# Fitting a nanobody to a greasy helix with charged edges

A binder that covers a hydrophobic patch ringed by charges has two problems to solve: it must pack closely enough to exclude water, and it must offer partners to the polar groups it buries. The site on this target, a DUF4242 domain-containing protein from a Dehalococcoidia bacterium, posed both.

Target sequence: MPLYRIRRDVGEISQEDLDAASFRAIVCAPQFPGLKWVRSYWDRFGGRLDCIYEAVNAEQLEEHARVSRIPCDEVSEVTEMLPDTYLHG

Starting nanobody: QVQLVESGGGSVQPGGSLRLSCVVSGYSIIGFIIGWFRQVPGKGLEWVSGIYVRSGTTYYADSVKGRFTISQDNAKNTVYLQMNSLKPEDTAMYYCAAVRFGYGYTDAIGYWGKGTQVTVSS

The predicted pose of the binder on its target:
Amino acid sequence: MPLYRIRRDVGEISQEDLDAASFRAIVCAPQFPGLKWVRSYWDRFGGRLDCIYEAVNAEQLEEHARVSRIPCDEVSEVTEMLPDTYLHG
Amino acid sequence: QVQLVESGGGSVQPGGSLRLSCVVSGYSIIGFIIGWFRQVPGKGLEWVSGIYVRSGTTYYADSVKGRFTISQDNAKNTVYLQMNSLKPEDTAMYYCAAVRFGYGYTDAIGYWGKGTQVTVSS
């Protein structure tokens, strides 16, 4: 399954409002087969989320964001790099 | 095991009112965000309303603001959706959903009810 990074410009968002957005994202995800939330990084000072998802394509993530009512400012296919991948002998 | 059971759906004329109930069993609702979603056959799921139970903070989609009110009764472990000024566009299957964030986002657990039908016919 392809891996994507989504940039979400959230601005000043409280923890409570972020939890409410995450609720919508979790509940809406099953209508998109293959879509799986992997992790996110919240830059509180910069007002951004970077969300890592598995999905069949970028359009799926854009539609998930629309039905979830969450920002979707950039979607890029990415490849994960882990130190453990390089350290196994 | 956490279970969600919706009730209160039915048929009404435009301008009418209905109150949906979502009864939660197996766990206290206080640890949850609970909300309502709806689906028209052949269309995708649409978020309607949510409540962050611990704080009582409520959230509404723009299409229902001013007409729908979400509320909670913690003693009955129940969330309500009061739907006023109903329109034919509100016709859908309504689902209650809940997510618990007790261990952080990666440990979030989501639950769904089986739905209750709302039909608004002119």

Target Phe23, Ile26 and Val27 formed a nonpolar helical face, covered by binder Ile33 in CDR1, Phe37 in the framework, and Ala97 and Val99 in CDR3. On one side, the target's acidic Glu16, Asp17 and Asp19 took hydrogen bonds from CDR2. On the other, target Arg69 formed a salt bridge with binder Glu46.

All structures and changes in binding described here were computed, not measured. Each mutant was built on the current lead, the best design up to that point, and compared with it.

## 1. Phe101Pro/Gly104Trp

The double mutant Phe101Pro/Gly104Trp ranked higher than the starting nanobody and became the current lead. In CDR3, Phe101 had rested against target Asp19 and Ser22, whereas proline only grazed Asp19. Gly104 had made no steady contact, but tryptophan covered target Asp19, Ser22 and Ile26.

The binder's framework also gained contacts: Phe37 reached target Arg24, and Trp47 formed a backbone hydrogen bond with target Val67. The indole ring plausibly took over the phenyl ring's job and extended it toward the hydrophobic face, although neither mutation was tested alone.

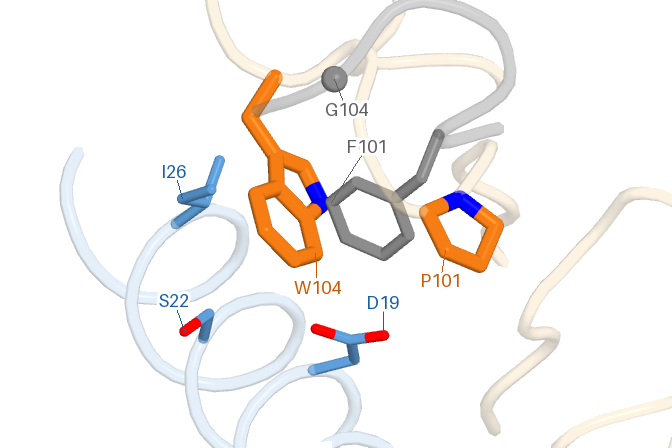
Gly104Trp and Phe101Pro near target Asp19, Ser22 and Ile26, with the old binder laid onto the new pose (old side chains gray, new ones orange, target residues blue). Dashes in these pictures mark polar contacts in a single prediction; the text counts only contacts that most of the models share.

## 2. Ile33Leu/Gly35Asn

Ile33Leu/Gly35Asn, both in CDR1, ranked far lower. In the current lead, Ile33 lay against target Asp19 and Phe23, and Gly35 just brushed Phe23. The mutant could not be placed confidently on the target, so its contacts were unknown. Leucine's different branching or asparagine's added polar bulk may have spoiled the fit around the target's aromatic ring.

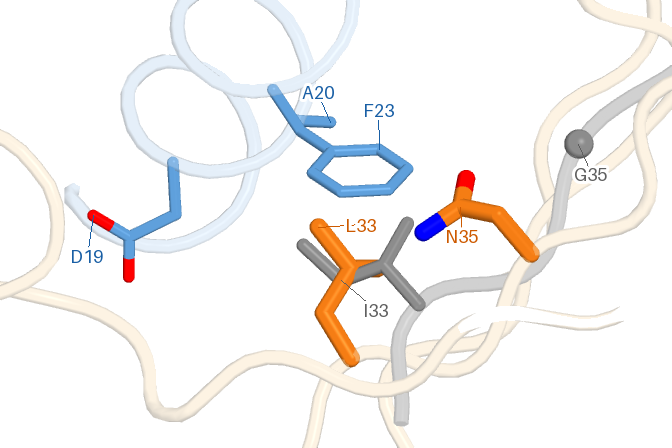
Ile33Leu and Gly35Asn with target Asp19, Ala20 and Phe23.

## 3. Ala97Met/Pro101His

The CDR3 pair Ala97Met/Pro101His ranked far below the current lead and was dropped. Ala97 had contacted target Phe23, and methionine reached Val27 as well. Histidine, like proline, only skimmed target Asp19. Meanwhile, binder Phe37 lost its contact with target Arg24. The longer methionine may have crowded its neighbors, but these modest changes did not explain so large a fall.

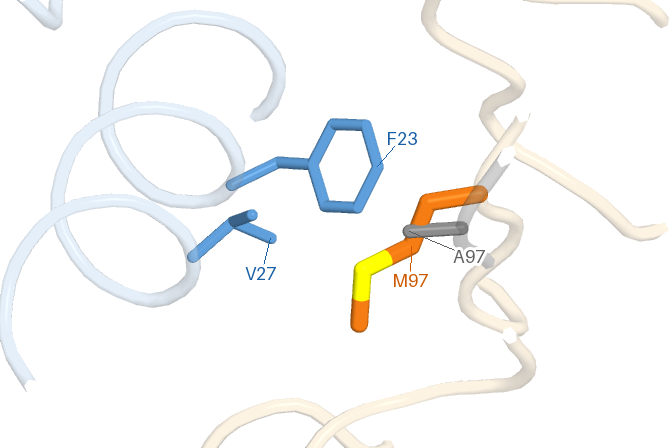
Ala97Met beside target Phe23 and Val27.

## 4. Ile33Phe/Ile109Thr

With Ile33Phe/Ile109Thr, the design ranked much lower. Binder Ile33 had covered target Asp19 and Phe23, while Ile109 in CDR3 had leaned on target Ile26. No reliable complex was predicted for the mutant. A rigid phenyl ring might have been too large for position 33, although the smaller, more polar side chain at 109 could also have contributed.

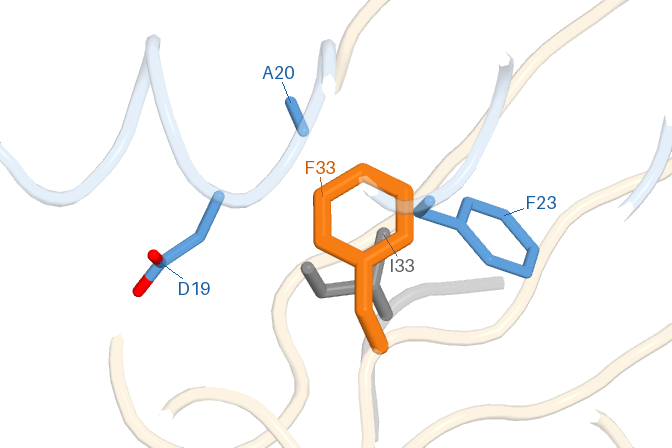
Ile33Phe with target Asp19, Ala20 and Phe23.

## 5. Ile33Val/Gly35Phe

Ile33Val/Gly35Phe also ranked far lower. It trimmed the binder side chain that met target Asp19 and Phe23, and put a large ring where glycine had scarcely touched Phe23. The binding geometry became uncertain. Volume removed at one CDR1 position apparently could not simply be made up at another.

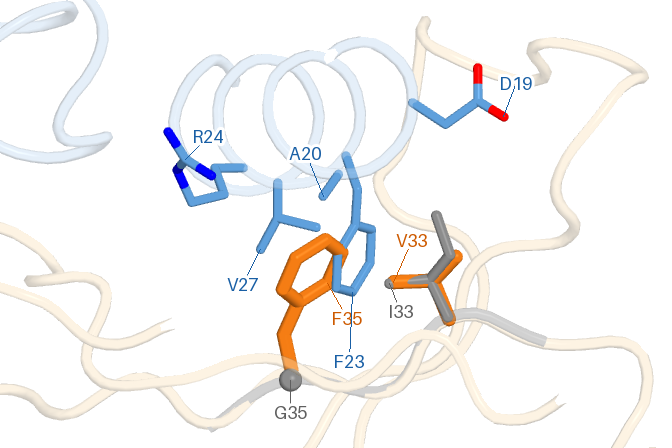
Ile33Val and Gly35Phe laid onto the earlier design's pose, with target Asp19, Ala20, Phe23, Arg24 and Val27.

## 6. Tyr59Val/Pro101Thr

Combining Tyr59Val with Pro101Thr gave a mutant that ranked much lower. Tyr59 in CDR2 had hydrogen-bonded to target Asp17 and nestled against Asp17 and Ala20, whereas binder Pro101 had made only glancing contact with target Asp19. The prediction offered no trustworthy arrangement for the new residues. Valine lacks tyrosine's reach and hydroxyl, a plausible cost, but removing proline might also have loosened CDR3.

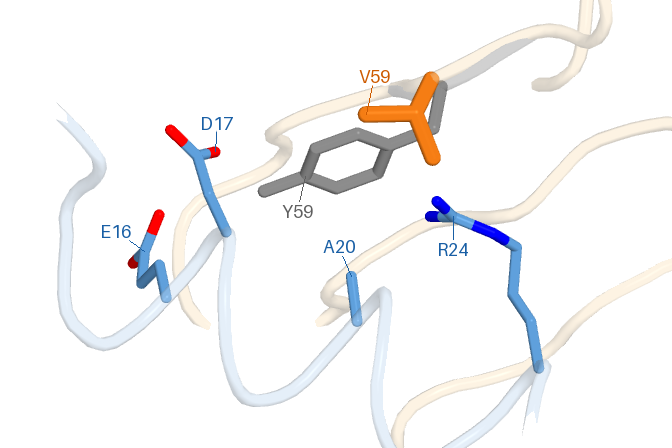
Tyr59Val laid onto the earlier design's pose, near target Glu16, Asp17, Ala20 and Arg24.

## 7. Tyr59Thr

On its own, Tyr59Thr ranked far lower. This single mutation was enough to leave the nanobody without a convincing placement. Threonine has a hydroxyl, but holds it close to the backbone, probably too far away to replace tyrosine's hydrogen bond to target Asp17. It also has no ring to lay over target Ala20.

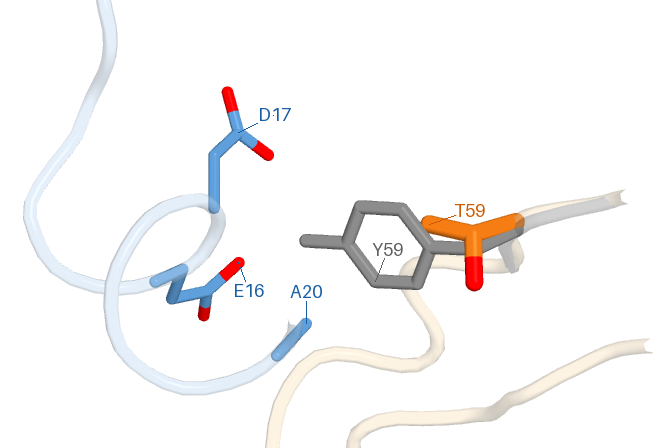
Tyr59Thr laid onto the earlier design's pose, near target Glu16, Asp17 and Ala20.

## 8. Gly35Val/Tyr52Asn

Gly35Val/Tyr52Asn ranked far beneath the current lead. Tyr52 in CDR2 had lain across target Glu16 and Asp19 and hydrogen-bonded to the latter, while binder Gly35 had sat at the edge of target Phe23. No dependable pose emerged. Asparagine may have been too short to serve the acidic residues, or valine too bulky for glycine's place; the pair did not separate these possibilities.

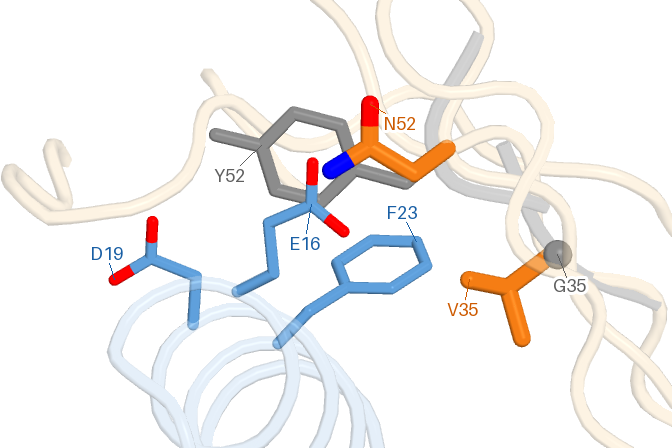
Tyr52Asn and Gly35Val laid onto the earlier design's pose, with target Glu16, Asp19 and Phe23.

## 9. Trp104Gly/Ile109Asp

Trp104Gly/Ile109Asp, which restored the original glycine at 104, ranked much lower. Binder Trp104 had covered target Asp19, Ser22 and Ile26, and binder Ile109 had also met Ile26. Neither replacement kept a steady contact. Binder Pro101 settled against target Asp19 and binder Tyr105 against target Trp37, but this evidently did not compensate. Stripping nonpolar cover from target Ile26 was a likely cost.

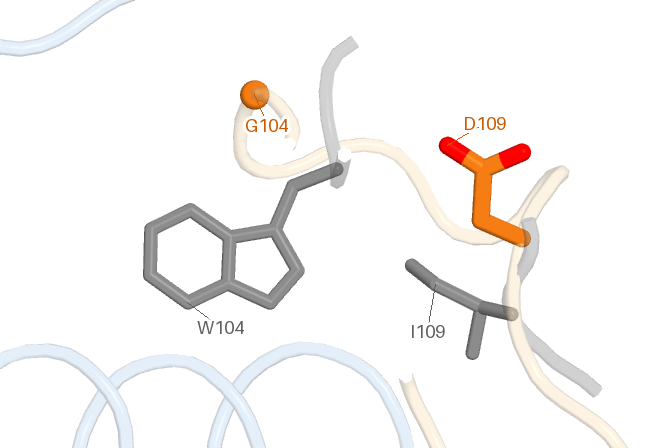
Trp104Gly and Ile109Asp, with the old binder laid onto the new pose and no target residue close enough to be drawn.

## 10. Thr57Ile

The lone CDR2 mutation Thr57Ile ranked far lower. Threonine had hydrogen-bonded to target Glu16, and with isoleucine the complex could no longer be predicted with confidence. Both side chains branch near the backbone, but isoleucine is larger and has no hydroxyl. The result suggested that the target's carboxylate needed a small polar partner here.

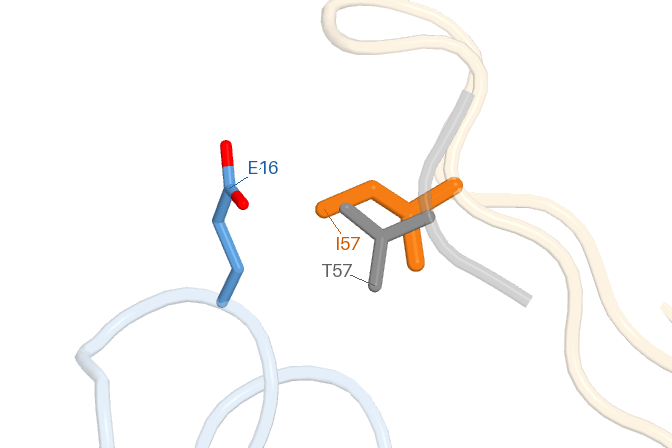
Thr57Ile beside target Glu16.

## 11. Gly110Ala

Gly110Ala ranked higher and joined Phe101Pro/Gly104Trp in the current lead. Glycine at this CDR3 position had no lasting contact with the target, whereas alanine's methyl group lightly touched target Ile26 and Val27. Binder Trp104 also gained packing against target Trp37. The methyl may have filled a little space beside the hydrophobic face, or steadied the loop by restricting its backbone.

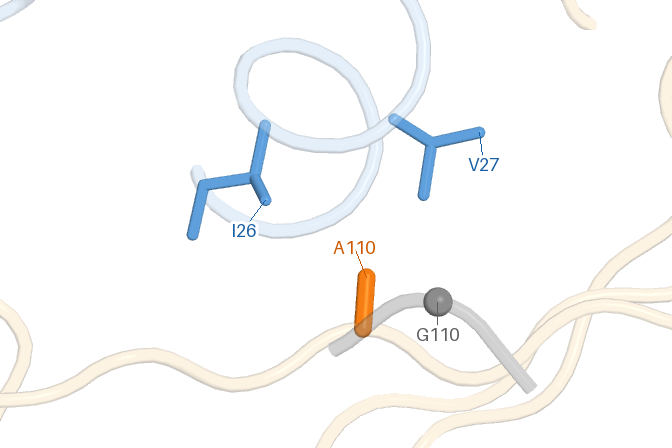
Gly110Ala with target Ile26 and Val27.

## 12. Gly35Glu/Tyr59Val

Against the updated lead, Gly35Glu/Tyr59Val ranked far lower. It removed the tyrosine that engaged target Asp17 and Ala20, and introduced a charge where glycine had brushed target Phe23. The mutant's position on the target was unresolved. Either mutation could have been responsible, since shortening residue 59 had already proved costly and burying a carboxylate is generally unfavorable.

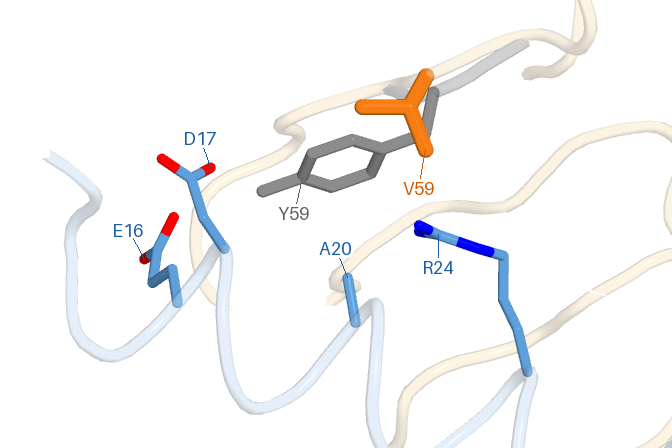
Tyr59Val laid onto the earlier design's pose, with target Glu16, Asp17, Ala20 and Arg24.

## 13. Trp104Tyr/Ala108Asn

Trp104Tyr/Ala108Asn, both in CDR3, ranked lower and was not kept. Tyrosine preserved tryptophan's contacts with target Ser22, Ile26 and Trp37, but not with Asp19. Asparagine gave up alanine's faint touch on target Ile26, and the backbone hydrogen bond between binder Trp47 and target Val67 disappeared. The smaller ring seemed a partial substitute for the indole, though the mutation at 108 may have shared the blame.

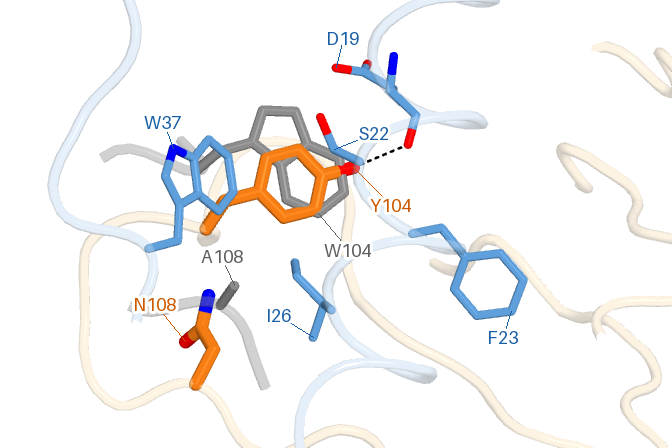
Trp104Tyr and Ala108Asn with target Asp19, Ser22, Phe23, Ile26 and Trp37.

## 14. Tyr59Phe/Gly102Ser

The mutant carrying Tyr59Phe/Gly102Ser ranked much lower. Phenylalanine retained the ring that had lain on target Asp17 and Ala20, but lacked the hydroxyl that bonded to Asp17. Gly102 in CDR3 had made no steady target contact. With no credible model of the new complex, the lost hydrogen bond was only a likely explanation, as serine might also have altered the loop's shape.

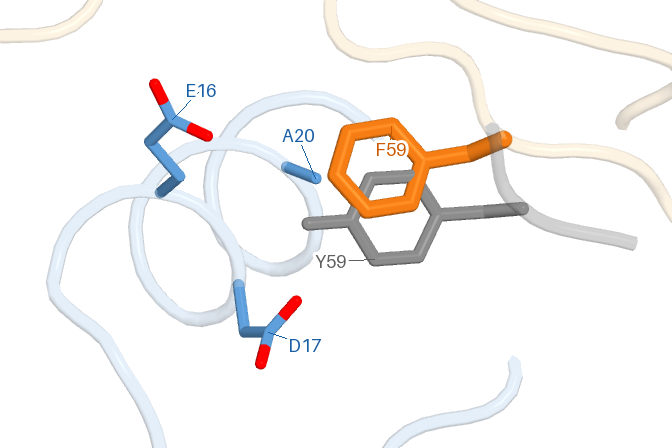
Tyr59Phe near target Glu16, Asp17 and Ala20.

## 15. Ile34Val

Ile34Val, a small trim in CDR1, ranked lower. Isoleucine and valine both made only marginal contact with target Phe23, so the contacts did not account for the difference. A change in the nanobody's internal packing was one possibility.

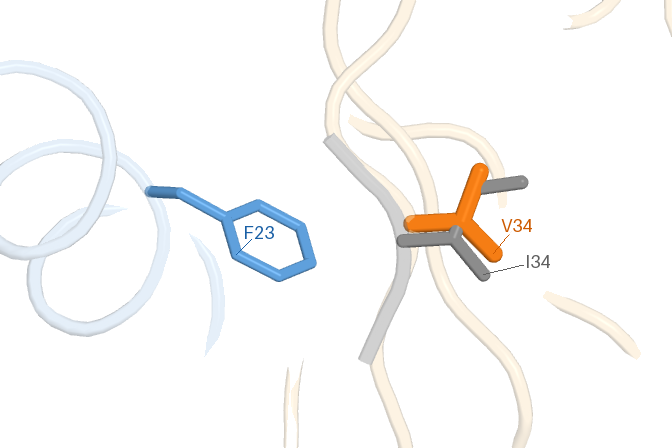
Ile34Val beside target Phe23.

## 16. Val99Met/Ile109Thr

Val99Met/Ile109Thr ranked higher, and both CDR3 mutations entered the current lead. Val99 had contacted target Phe23, while the longer, flexible methionine spanned Phe23 and Ile26. By this stage binder Ile109 had no steady target contact, and threonine made none either. Better coverage of the hydrophobic face was the likeliest benefit, but methionine's share was not isolated. That threonine was tolerated here also hinted that Ile33Phe had been the greater problem in mutant 4, albeit in a different background.

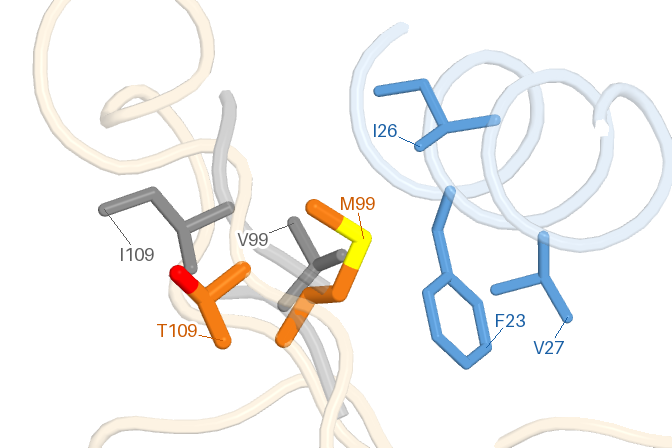
Val99Met and Ile109Thr with target Phe23, Ile26 and Val27.

## 17. Gly35Leu/Gly102Asp

Gly35Leu/Gly102Asp ranked far lower, leaving the current lead unchanged. Binder Gly35 had lightly touched target Phe23, and binder Gly102 had come just within reach of target Asp19. The mutant yielded no well-defined complex. Leucine may have crowded the interface, aspartate may have been repelled by the target's nearby acid, or both.

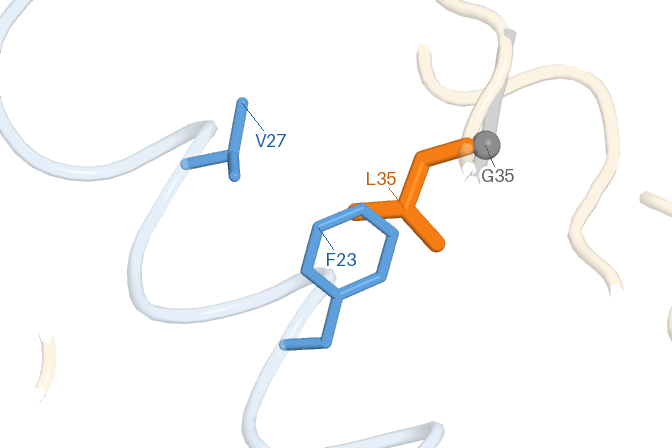
Gly35Leu laid onto the earlier design's pose, with target Phe23 and Val27.

## The resulting design

The best design was mutant 16, which carried Val99Met/Phe101Pro/Gly104Trp/Ile109Thr/Gly110Ala. It ranked far higher than the starting nanobody, and its interface was predicted with confidence. Every retained mutation lay in CDR3.

Final nanobody: QVQLVESGGGSVQPGGSLRLSCVVSGYSIIGFIIGWFRQVPGKGLEWVSGIYVRSGTTYYADSVKGRFTISQDNAKNTVYLQMNSLKPEDTAMYYCAAMRPGYWYTDATAYWGKGTQVTVSS

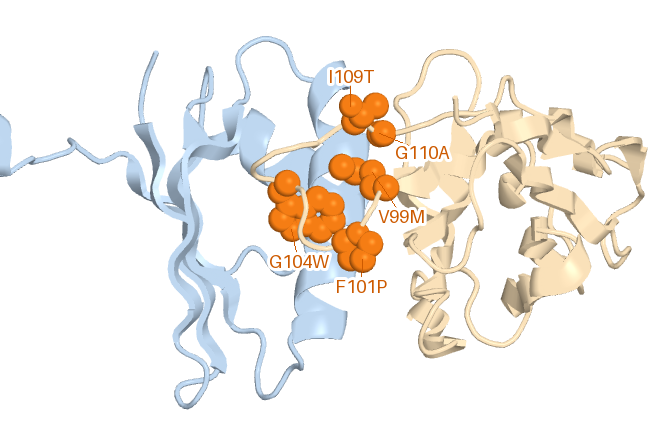
The whole final complex, with the target pale blue, the binder pale orange and the side chains that differ from the start shown as orange spheres.

## What this target wants from a binder

The predictions favored closely fitted nonpolar cover over target Phe23, Ile26 and Val27, supplied by binder Ile33, Phe37, Ala97, Met99 and Trp112. Alanine was preferred to glycine at binder position 110, the only gain traced to a single mutation. Tryptophan at 104 together with proline at 101 was also favored, although Trp104 was not among the steady contacts in the final model.

At the acidic edge, the predictions favored hydroxyl-bearing side chains of suitable length: binder Ser55 and Thr57 for target Glu16, binder Tyr59 for target Asp17, and binder Tyr52 lying across target Glu16 and Asp19. At the opposite edge, the unmutated framework paired binder Glu46 with target Arg69, while the backbones of binder Leu45 and Trp47 hydrogen-bonded to target Gln31 and Val67, respectively.

The clearest binder mutations to avoid, each tested alone, were Tyr59Thr, Thr57Ile and, less severely, Ile34Val. Every mutant that replaced Ile33 or Gly35 also ranked far lower, as did the one that enlarged Ala97, though each carried a second mutation. Overall, the predictions favored leaving CDR1 and CDR2 intact and extending nonpolar contact from CDR3 toward target Ile26.